Fitting a nanobody to an M67 family metallopeptidase

The surface this nanobody covers on its target, an M67 family metallopeptidase from Gemmatimonadota, spans a helix face, a loop rich in aromatic residues and a short polar loop. Charged side chains lie among these features.

Target sequence: MRIPASAFELIRGETERAYPHECCGALLGRLRDGAAREVVRVVPLANARASERERRYLIEPGTIRALDEQARADGLEILGFYHSHPEHAPLPSAFDGEHAWPWYTYLIVAVRNGVAGEARAWVLAGDRTRFQAEELVILQEAT

Starting nanobody: EVQLVESGGGLVQAGGSLRLSCVASGITDGLYNAAWYRQPPGNERDWVATIIFQRKQYADSVKGRFTVSRDNAKNTLYLQMNSLEPEDTATYYCWDRERKIWGQGTLVTVSS

Folding the sequences together gives this model.
Amino acid sequence: MRIPASAFELIRGETERAYPHECCGALLGRLRDGAAREVVRVVPLANARASERERRYLIEPGTIRALDEQARADGLEILGFYHSHPEHAPLPSAFDGEHAWPWYTYLIVAVRNGVAGEARAWVLAGDRTRFQAEELVILQEAT
Amino acid sequence: EVQLVESGGGLVQAGGSLRLSCVASGITDGLYNAAWYRQPPGNERDWVATIIFQRKQYADSVKGRFTVSRDNAKNTLYLQMNSLEPEDTATYYCWDRERKIWGQGTLVTVSS
Repeated sequence: MRIPASAFELIRGETERAYPHECCGALLGRLRDGAAREVVRVVPLANARASERERRYLIEPGTIRALDEQARADGLEILGFYHSHPEHAPLPSAFDGEHAWPWYTYLIVAVRNGVAGEARAWVLAGDRTRFQAEELVILQEAT
Repeated sequence: EVQLVESGGGLVQAGGSLRLSCVASGITDGLYNAAWYRQPPGNERDWVATIIFQRKQYADSVKGRFTVSRDNAKNTLYLQMNSLEPEDTATYYCWDRERKIWGQGTLVTVSS
């Protein structure tokens, strides 16, 4: 997944503001040559499980369908989602594996003591047997 | 209660085609996260295809031959199977991932 540095910093800022809770959102963009995923827009989304003591991210399917319609109107598509892991590594949890949708990129941002740390990108296999690491490329923008 | 009912199985010669249907009853928000699995005689259940919103994925063994699709107005998932081979002989199951329910299956037999 290729993401502009400005968009990546917006995600990191949100993960810090939401700490100690999980946040989530959608990654909109375009498929490029060799099915490379190029992020154009970041859309923060409401987390459906915000009331849990040990909070877990969850996005309602109806929200995704509506966002997908809006994205297509702008010539974009949903490439994936991001969420934060407060005090945990940027690795898919059992909860992530239970609730993830195959094909989409899951960008996970670790947040330790309110500071955004390492981020990793993952894709759940179509048979749901495992997550595969996806290369994450932060695009430097012209100064 | 949600129920899934598969149909369209039967006996077909190698190289032939079948279209399987999976009708869901008691749903209000559609089959947006659904899959086809198959169980060959004497073997475990294997993944065949998945449909998630607008995305489709296929097992390598069926790519280019099988197509998954959905009609939301009819709450129906389809599996179009072309260029059938004897190795495709199995009971085919519909799976709703969000509700964690299986259909009862439909038998497909491909003769050489």

All structures and changes in binding described here come from computation, not experiment. Residues are numbered sequentially along each chain, without an antibody numbering scheme.

The target's helix presents Pro61, Ile64, Arg65, Asp68 and Arg72. Its aromatic loop carries Trp101, Pro102, Trp103 and Tyr104, and its polar loop Gly126, Asp127 and Arg128. The binder meets them with its three variable loops, CDR1 to CDR3, and its framework Trp47. Each step makes substitutions in the best binder so far, called the incumbent.

The first step changes glutamine 54 to lysine and arginine 97 to lysine. In CDR2, Gln54 hydrogen bonds to target Asp68 and Arg72. In CDR3, Arg97 makes a salt bridge and a backbone hydrogen bond with target Glu98 and lies against the like-charged target Arg128. The pair is predicted to be neutral, so the starting design stays. Lys54 has no lasting partner, Lys97 keeps only the packing on Arg128, and binder Trp95 joins it there, perhaps offsetting the lost polar contacts.

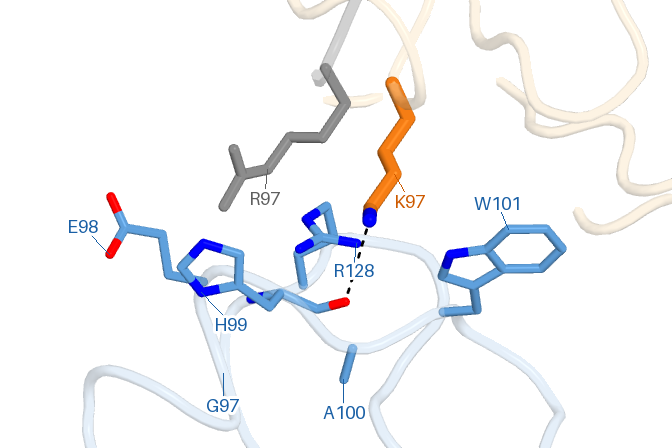
Arginine 97 to lysine, with the old side chain gray, the new one orange and target residues, including Glu98 and Arg128, blue. Throughout, dashed lines are the polar contacts of just the one model drawn; only those that persist from model to model count as bonds in the text.

Next come phenylalanine 53 to glutamine and glutamate 98 to aspartate. The ring of Phe53, in CDR2, rests against target Pro61, Ile64, Arg65, Trp101 and Tyr104, while the binder's Glu98, in CDR3, hydrogen bonds to Trp101. The result is a predicted loss. The variant cannot be placed reliably on the target. Removing a ring that spans helix and loop is a plausible cause, though the two effects are not separated.

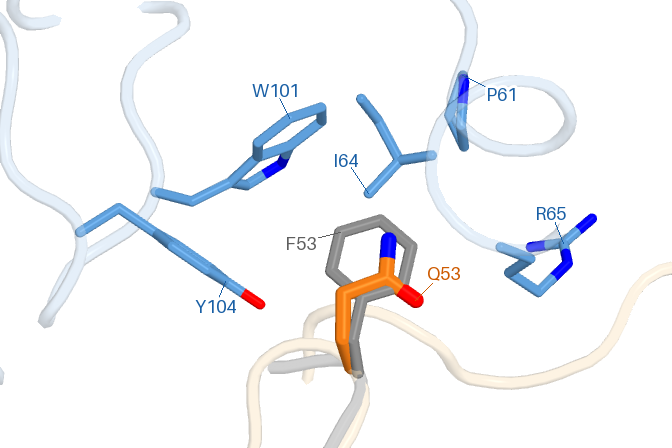
Phenylalanine 53 to glutamine, laid onto the earlier pose among target Pro61, Ile64, Arg65, Trp101 and Tyr104.

Glutamate 98 to serine, made alone, shortens and neutralizes the side chain that bonds to target Trp101. It is predicted to be deleterious. No dependable arrangement of the complex emerges, but the result suggests that a small hydroxyl is a poor substitute for a carboxylate here.

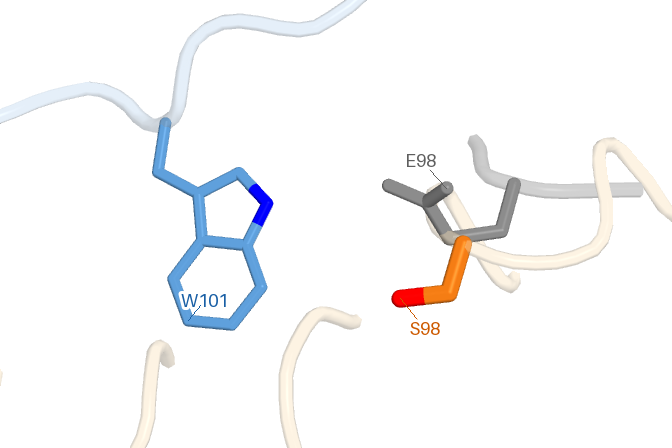
Glutamate 98 to serine, beside target Trp101.

The following step pairs tyrosine 32 to lysine with glutamate 98 to leucine, replacing a CDR1 ring on target Pro61 and the acid beside target Trp101. A loss is predicted, and the binder's position is uncertain. Leucine has no side-chain group for hydrogen bonding, and lysine might be repelled by target Arg65, so either could be responsible.

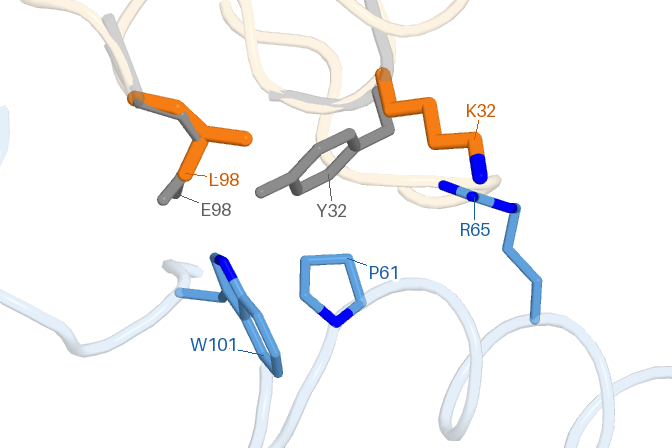
Glutamate 98 to leucine and tyrosine 32 to lysine, laid onto the earlier pose with target Pro61, Arg65 and Trp101.

Isoleucine 52 to tryptophan enlarges a CDR2 residue that sits against target Trp101 and Pro102. The substitution is predicted to be neutral and is not kept. Trp52 retains both contacts, reaches target Trp103 and Tyr104, and hydrogen bonds to the Pro102 backbone. Among other shifts, however, binder Thr50 loses its bond to target Gly126, and binder Trp47 leaves target Asp127. Contacts won on one loop appear to be paid for on the other.

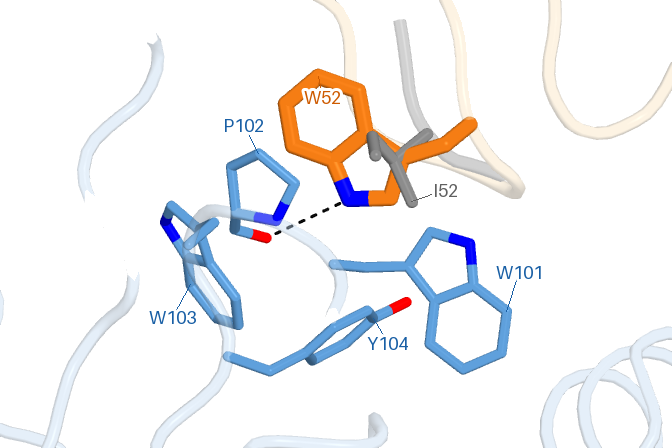
Isoleucine 52 to tryptophan, with target Trp101, Pro102, Trp103 and Tyr104.

Threonine 50 to glutamine and arginine 55 to tryptophan are tried together in CDR2. Thr50 hydrogen bonds to the backbone of target Gly126. Arg55 forms a salt bridge with target Glu77, bonds to the backbone of target Ile78 and lies along target Trp103 and Tyr104. The combination is predicted to be deleterious. Both replacements are bulkier and may fit poorly, but there is no trustworthy structure to confirm this.

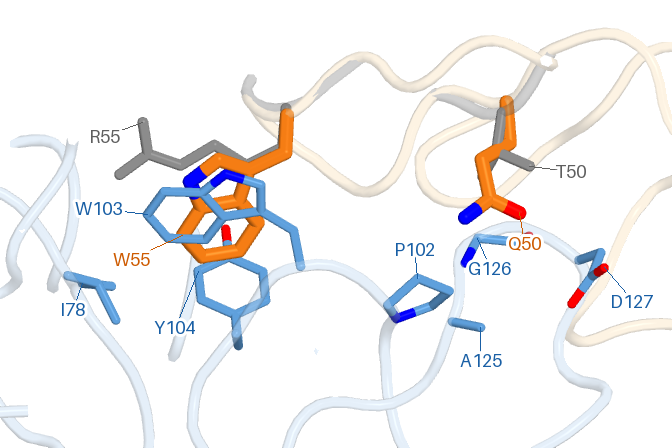
Arginine 55 to tryptophan and threonine 50 to glutamine, laid onto the earlier pose near target Ile78, Trp103, Tyr104 and Gly126.

Tyrosine 32 to phenylalanine removes a hydroxyl from the ring on target Pro61, while glutamine 57 to tyrosine alters a CDR2 residue touching target Pro102 and Trp103. Together they give a predicted loss. The complex is too uncertain for its contacts to explain why.

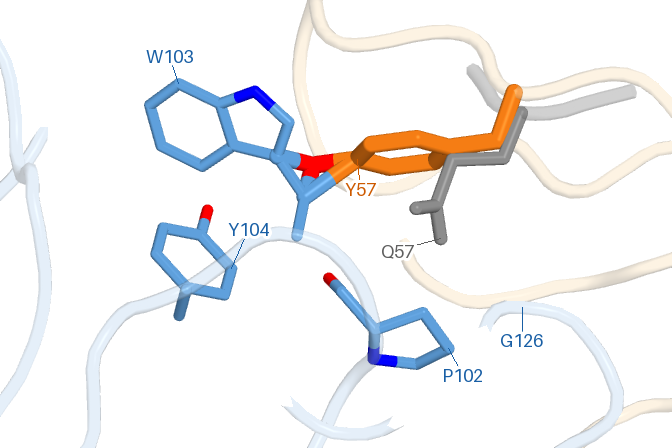
Glutamine 57 to tyrosine, near target Pro102, Trp103, Tyr104 and Gly126.

Phenylalanine 53 to tyrosine adds just a hydroxyl to the ring lodged between the target's helix and aromatic loop. This is predicted to be deleterious, and no convincing placement is found. A buried hydroxyl needs both room and a hydrogen-bonding partner, and this site may fail to supply them.

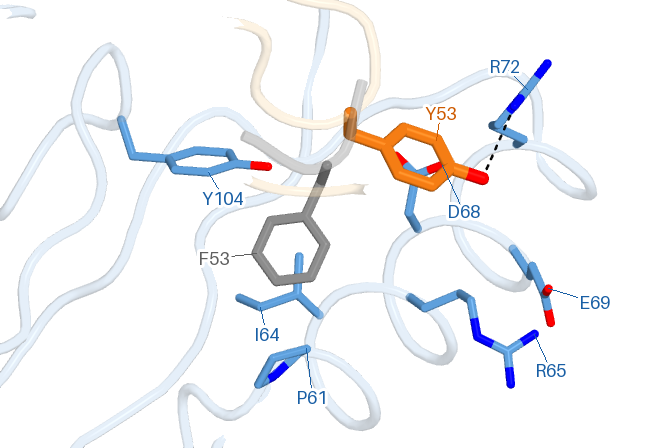
Phenylalanine 53 to tyrosine, with target residues including Ile64, Arg65, Asp68 and Tyr104.

Asparagine 33 to proline is then combined with arginine 55 to glutamate. Asn33, in CDR1, only grazes target Trp101, whereas Arg55 pairs with target Glu77. The prediction is a loss, with the geometry unresolved. Glutamate would set one acid against another, and proline could distort the CDR1 backbone.

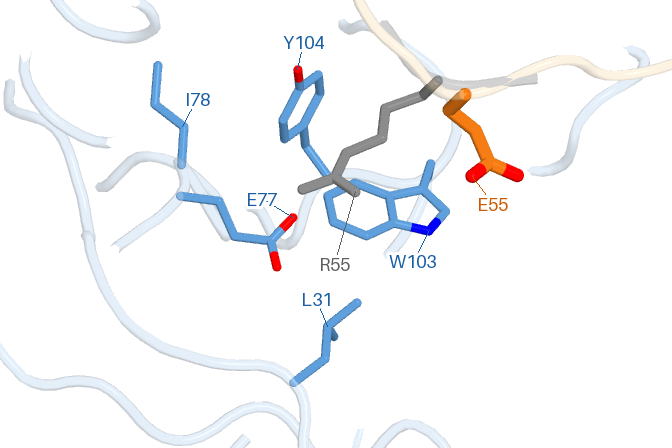
Arginine 55 to glutamate, near target Glu77, Ile78, Trp103 and Tyr104.

Within CDR1, tyrosine 32 to phenylalanine and asparagine 33 to arginine alter the contact with target Pro61 and the light touch on target Trp101. They are predicted to be deleterious, and the starting design remains the incumbent. No clear binding position results. A long cation near target Arg65 might be unwelcome, but the missing tyrosine hydroxyl could also matter.

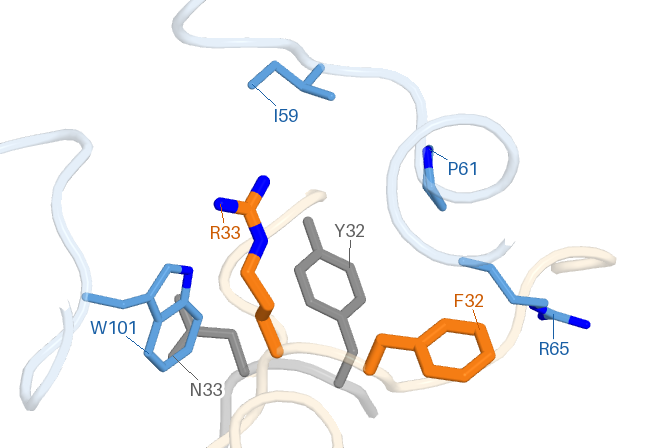
Tyrosine 32 to phenylalanine and asparagine 33 to arginine, with target Ile59, Pro61, Arg65 and Trp101.

Isoleucine 52 to valine and glutamate 98 to aspartate each remove one carbon, from the residue resting on target Trp101 and Pro102 and from the acid bonded to Trp101. This step brings a predicted gain and supplies a new incumbent. Val52 keeps both contacts, while Asp98 gives up the hydrogen bond and meets target Pro61. Binder Arg97 trades its salt bridge with target Glu98 for packing and a backbone bond at target His99, and binder Trp95 reaches target Arg128. Shorter side chains may let the surfaces settle together differently, although neither substitution can be credited alone.

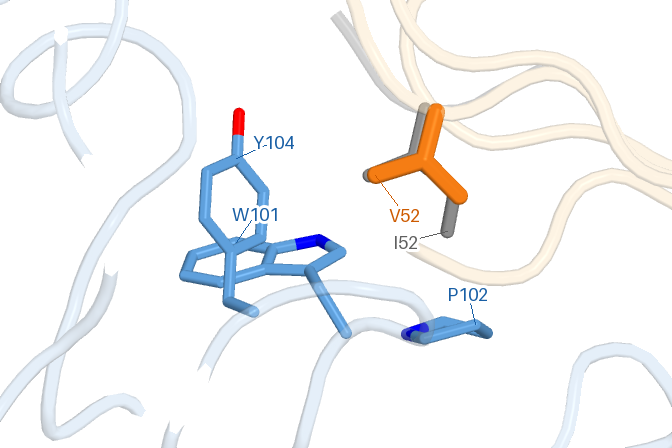
Isoleucine 52 to valine, with target Trp101, Pro102 and Tyr104.

On this background, the next step changes phenylalanine 53 to tyrosine and arginine 55 to lysine. Phe53 now touches target Pro61, Ile64 and Trp101, and Arg55 engages target Glu77 and Trp103. The outcome is a predicted loss. Lys55 preserves the salt bridge and the packing, while Tyr53 exchanges Pro61 for target Arg65. Given its earlier predicted loss on its own, tyrosine is the likelier cause.

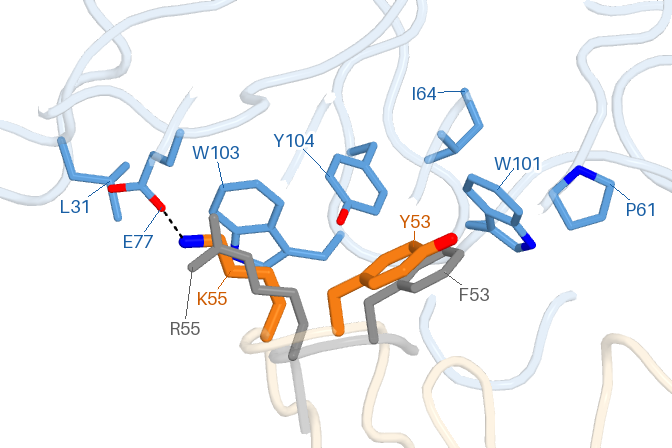
Phenylalanine 53 to tyrosine and arginine 55 to lysine, with target residues including Pro61, Ile64, Glu77 and Trp103.

Threonine 50 to leucine accompanies glutamine 57 to threonine. Thr50 still bonds to the backbone of target Gly126, while Gln57 merely brushes that residue and target Pro102 and Trp103. A large loss is predicted, and the binder finds no reliable seat. Since Gln57 makes so little contact, replacing the small, polar Thr50 may be the main cost, though this is not tested alone.

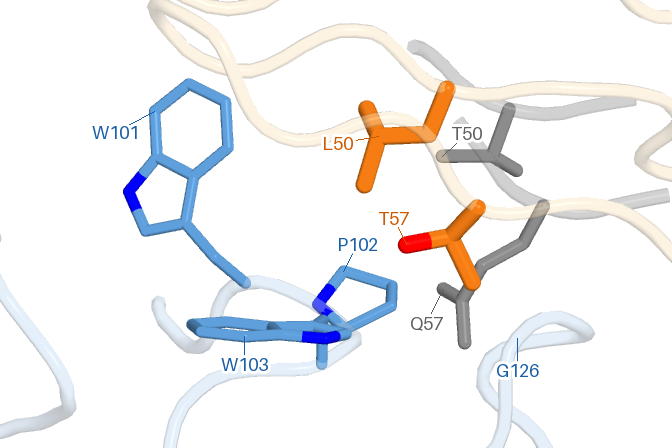
Threonine 50 to leucine and glutamine 57 to threonine, near target Trp101, Pro102, Trp103 and Gly126.

Glutamine 54 to arginine lengthens a side chain that, in the incumbent, scarcely reaches target Asp68 and Arg72. It is predicted to be beneficial and is carried forward. Arg54 forms a salt bridge with Asp68 and lies against Arg72. These contacts apparently outweigh the repulsion between the two arginines, whose flat charged groups can stack.

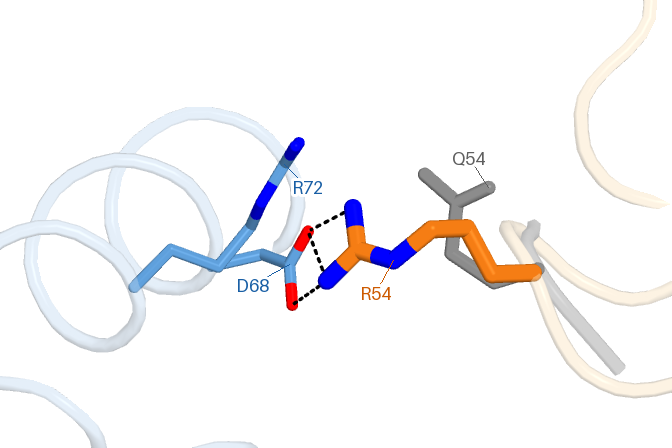
Glutamine 54 to arginine, beside target Asp68 and Arg72.

Tyrosine 32 to aspartate puts an acid in place of a ring that now leans on target Arg65. The predicted effect is neutral, and tyrosine stays. Asp32 makes a salt bridge with Arg65, and binder Arg97 gains contact with target Trp101. Charges must shed water to pair, so the bridge may be worth no more than the packing it replaces.

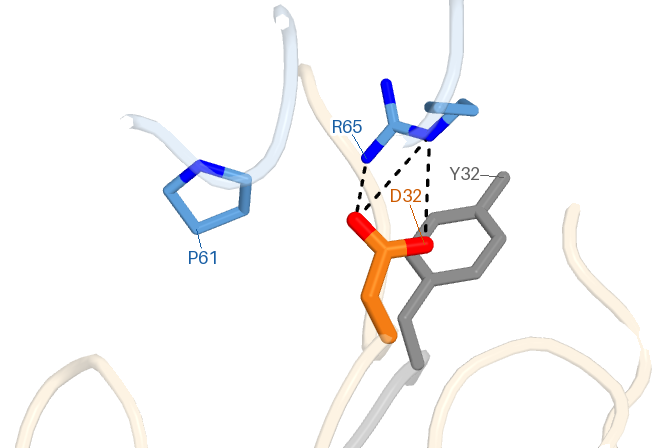
Tyrosine 32 to aspartate, with target Pro61 and Arg65.

Arginine 55 to histidine changes the residue that bridges to target Glu77 and rests on target Trp103. A gain is predicted, and the variant becomes the incumbent. His55 lacks the salt bridge but lies against both Trp103 and target Tyr104, while binder Arg97 picks up target Trp101. A compact ring seems to suit this aromatic patch better than a long charged chain.

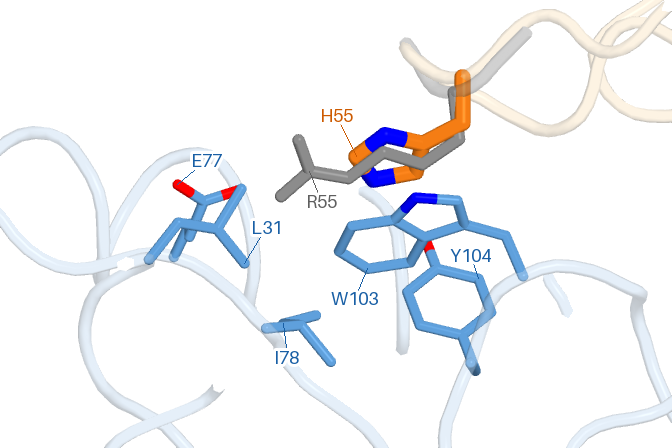
Arginine 55 to histidine, near target Glu77, Trp103 and Tyr104.

Valine 52 to leucine adds a carbon to the side chain nestled against target Trp101, Pro102 and Tyr104. It is predicted to be strongly deleterious. Leu52 touches the same residues, but binder Arg97 loses its hold on target His99 and Trp101. Size alone is an unlikely explanation, since tryptophan was tolerated in the starting design. Leucine branches farther from the backbone than valine or isoleucine, and its particular shape may shift neighboring parts of the interface.

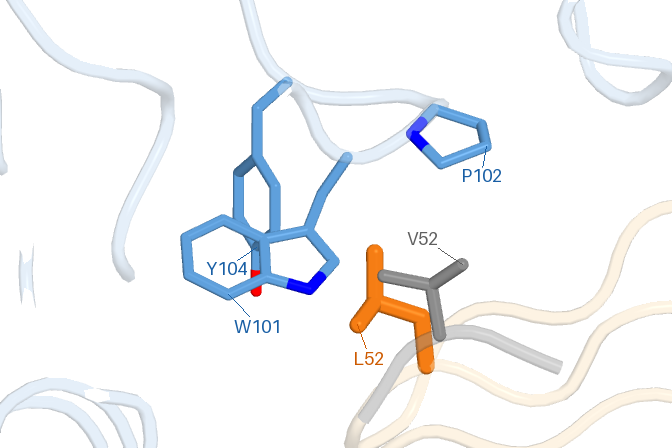
Valine 52 to leucine, with target Trp101, Pro102 and Tyr104.

Arginine 54 to isoleucine is paired with tryptophan 95 to valine. Arg54 bridges to target Asp68 beside target Arg72, and Trp95, in CDR3, contacts target Arg128. The pair is predicted to be beneficial, and both substitutions are kept. Ile54 only skims Arg72, and Val95 has no stable contact. Elsewhere, binder Tyr32 gains packing on target Pro61 and Trp101 and a hydrogen bond to target Arg65, while binder Val52 and Phe53 lose some contacts. Relief of charge repulsion or a closer fit of CDR1 may contribute, but the contacts do not settle the cause.

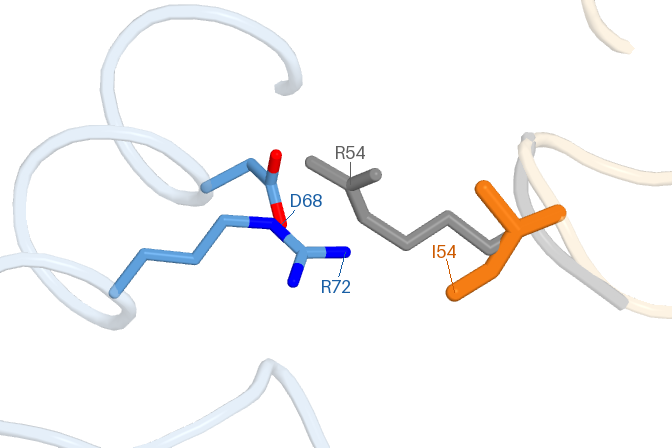
Arginine 54 to isoleucine, beside target Asp68 and Arg72.

This incumbent is the best design overall, with a large predicted gain over the start and a confidently modelled interface. It carries Val52, Ile54, His55, Val95 and Asp98.

Final nanobody: EVQLVESGGGLVQAGGSLRLSCVASGITDGLYNAAWYRQPPGNERDWVATIVFIHKQYADSVKGRFTVSRDNAKNTLYLQMNSLEPEDTATYYCVDRDRKIWGQGTLVTVSS

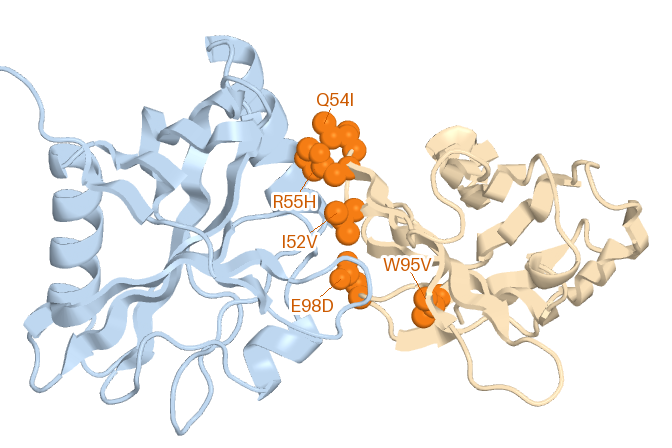
The final complex, with the target pale blue, the binder pale orange and side chains that differ from the start as orange spheres.

The predictions favor a binder that surrounds the target's aromatic loop with compact side chains. In the final model, binder Val52 rests on target Pro102, His55 on target Trp103 and Tyr104, and Tyr32, Asn33 and Asp98 on target Trp101, to which Asp98 hydrogen bonds in this structure. An acid appears preferable at binder position 98, and histidine is favored over arginine at 55. Along the helix, the binder's Phe53 lies on target Ile64 and Asp68, and its position 32 accepts either tyrosine or aspartate opposite target Arg65. At the polar loop, binder Trp47 and the small, polar Thr50 hold the backbone of target Gly126, while binder Arg97 lies against target Arg128.

The clearest things to avoid in the binder are leucine at 52, tyrosine at 53 and serine at 98. Larger residues at 50, and proline or arginine at 33, are also suspect, though seen only in paired substitutions. Salt bridges appear dispensable, since the design with the best predicted binding has none and relies on close packing and a few hydrogen bonds.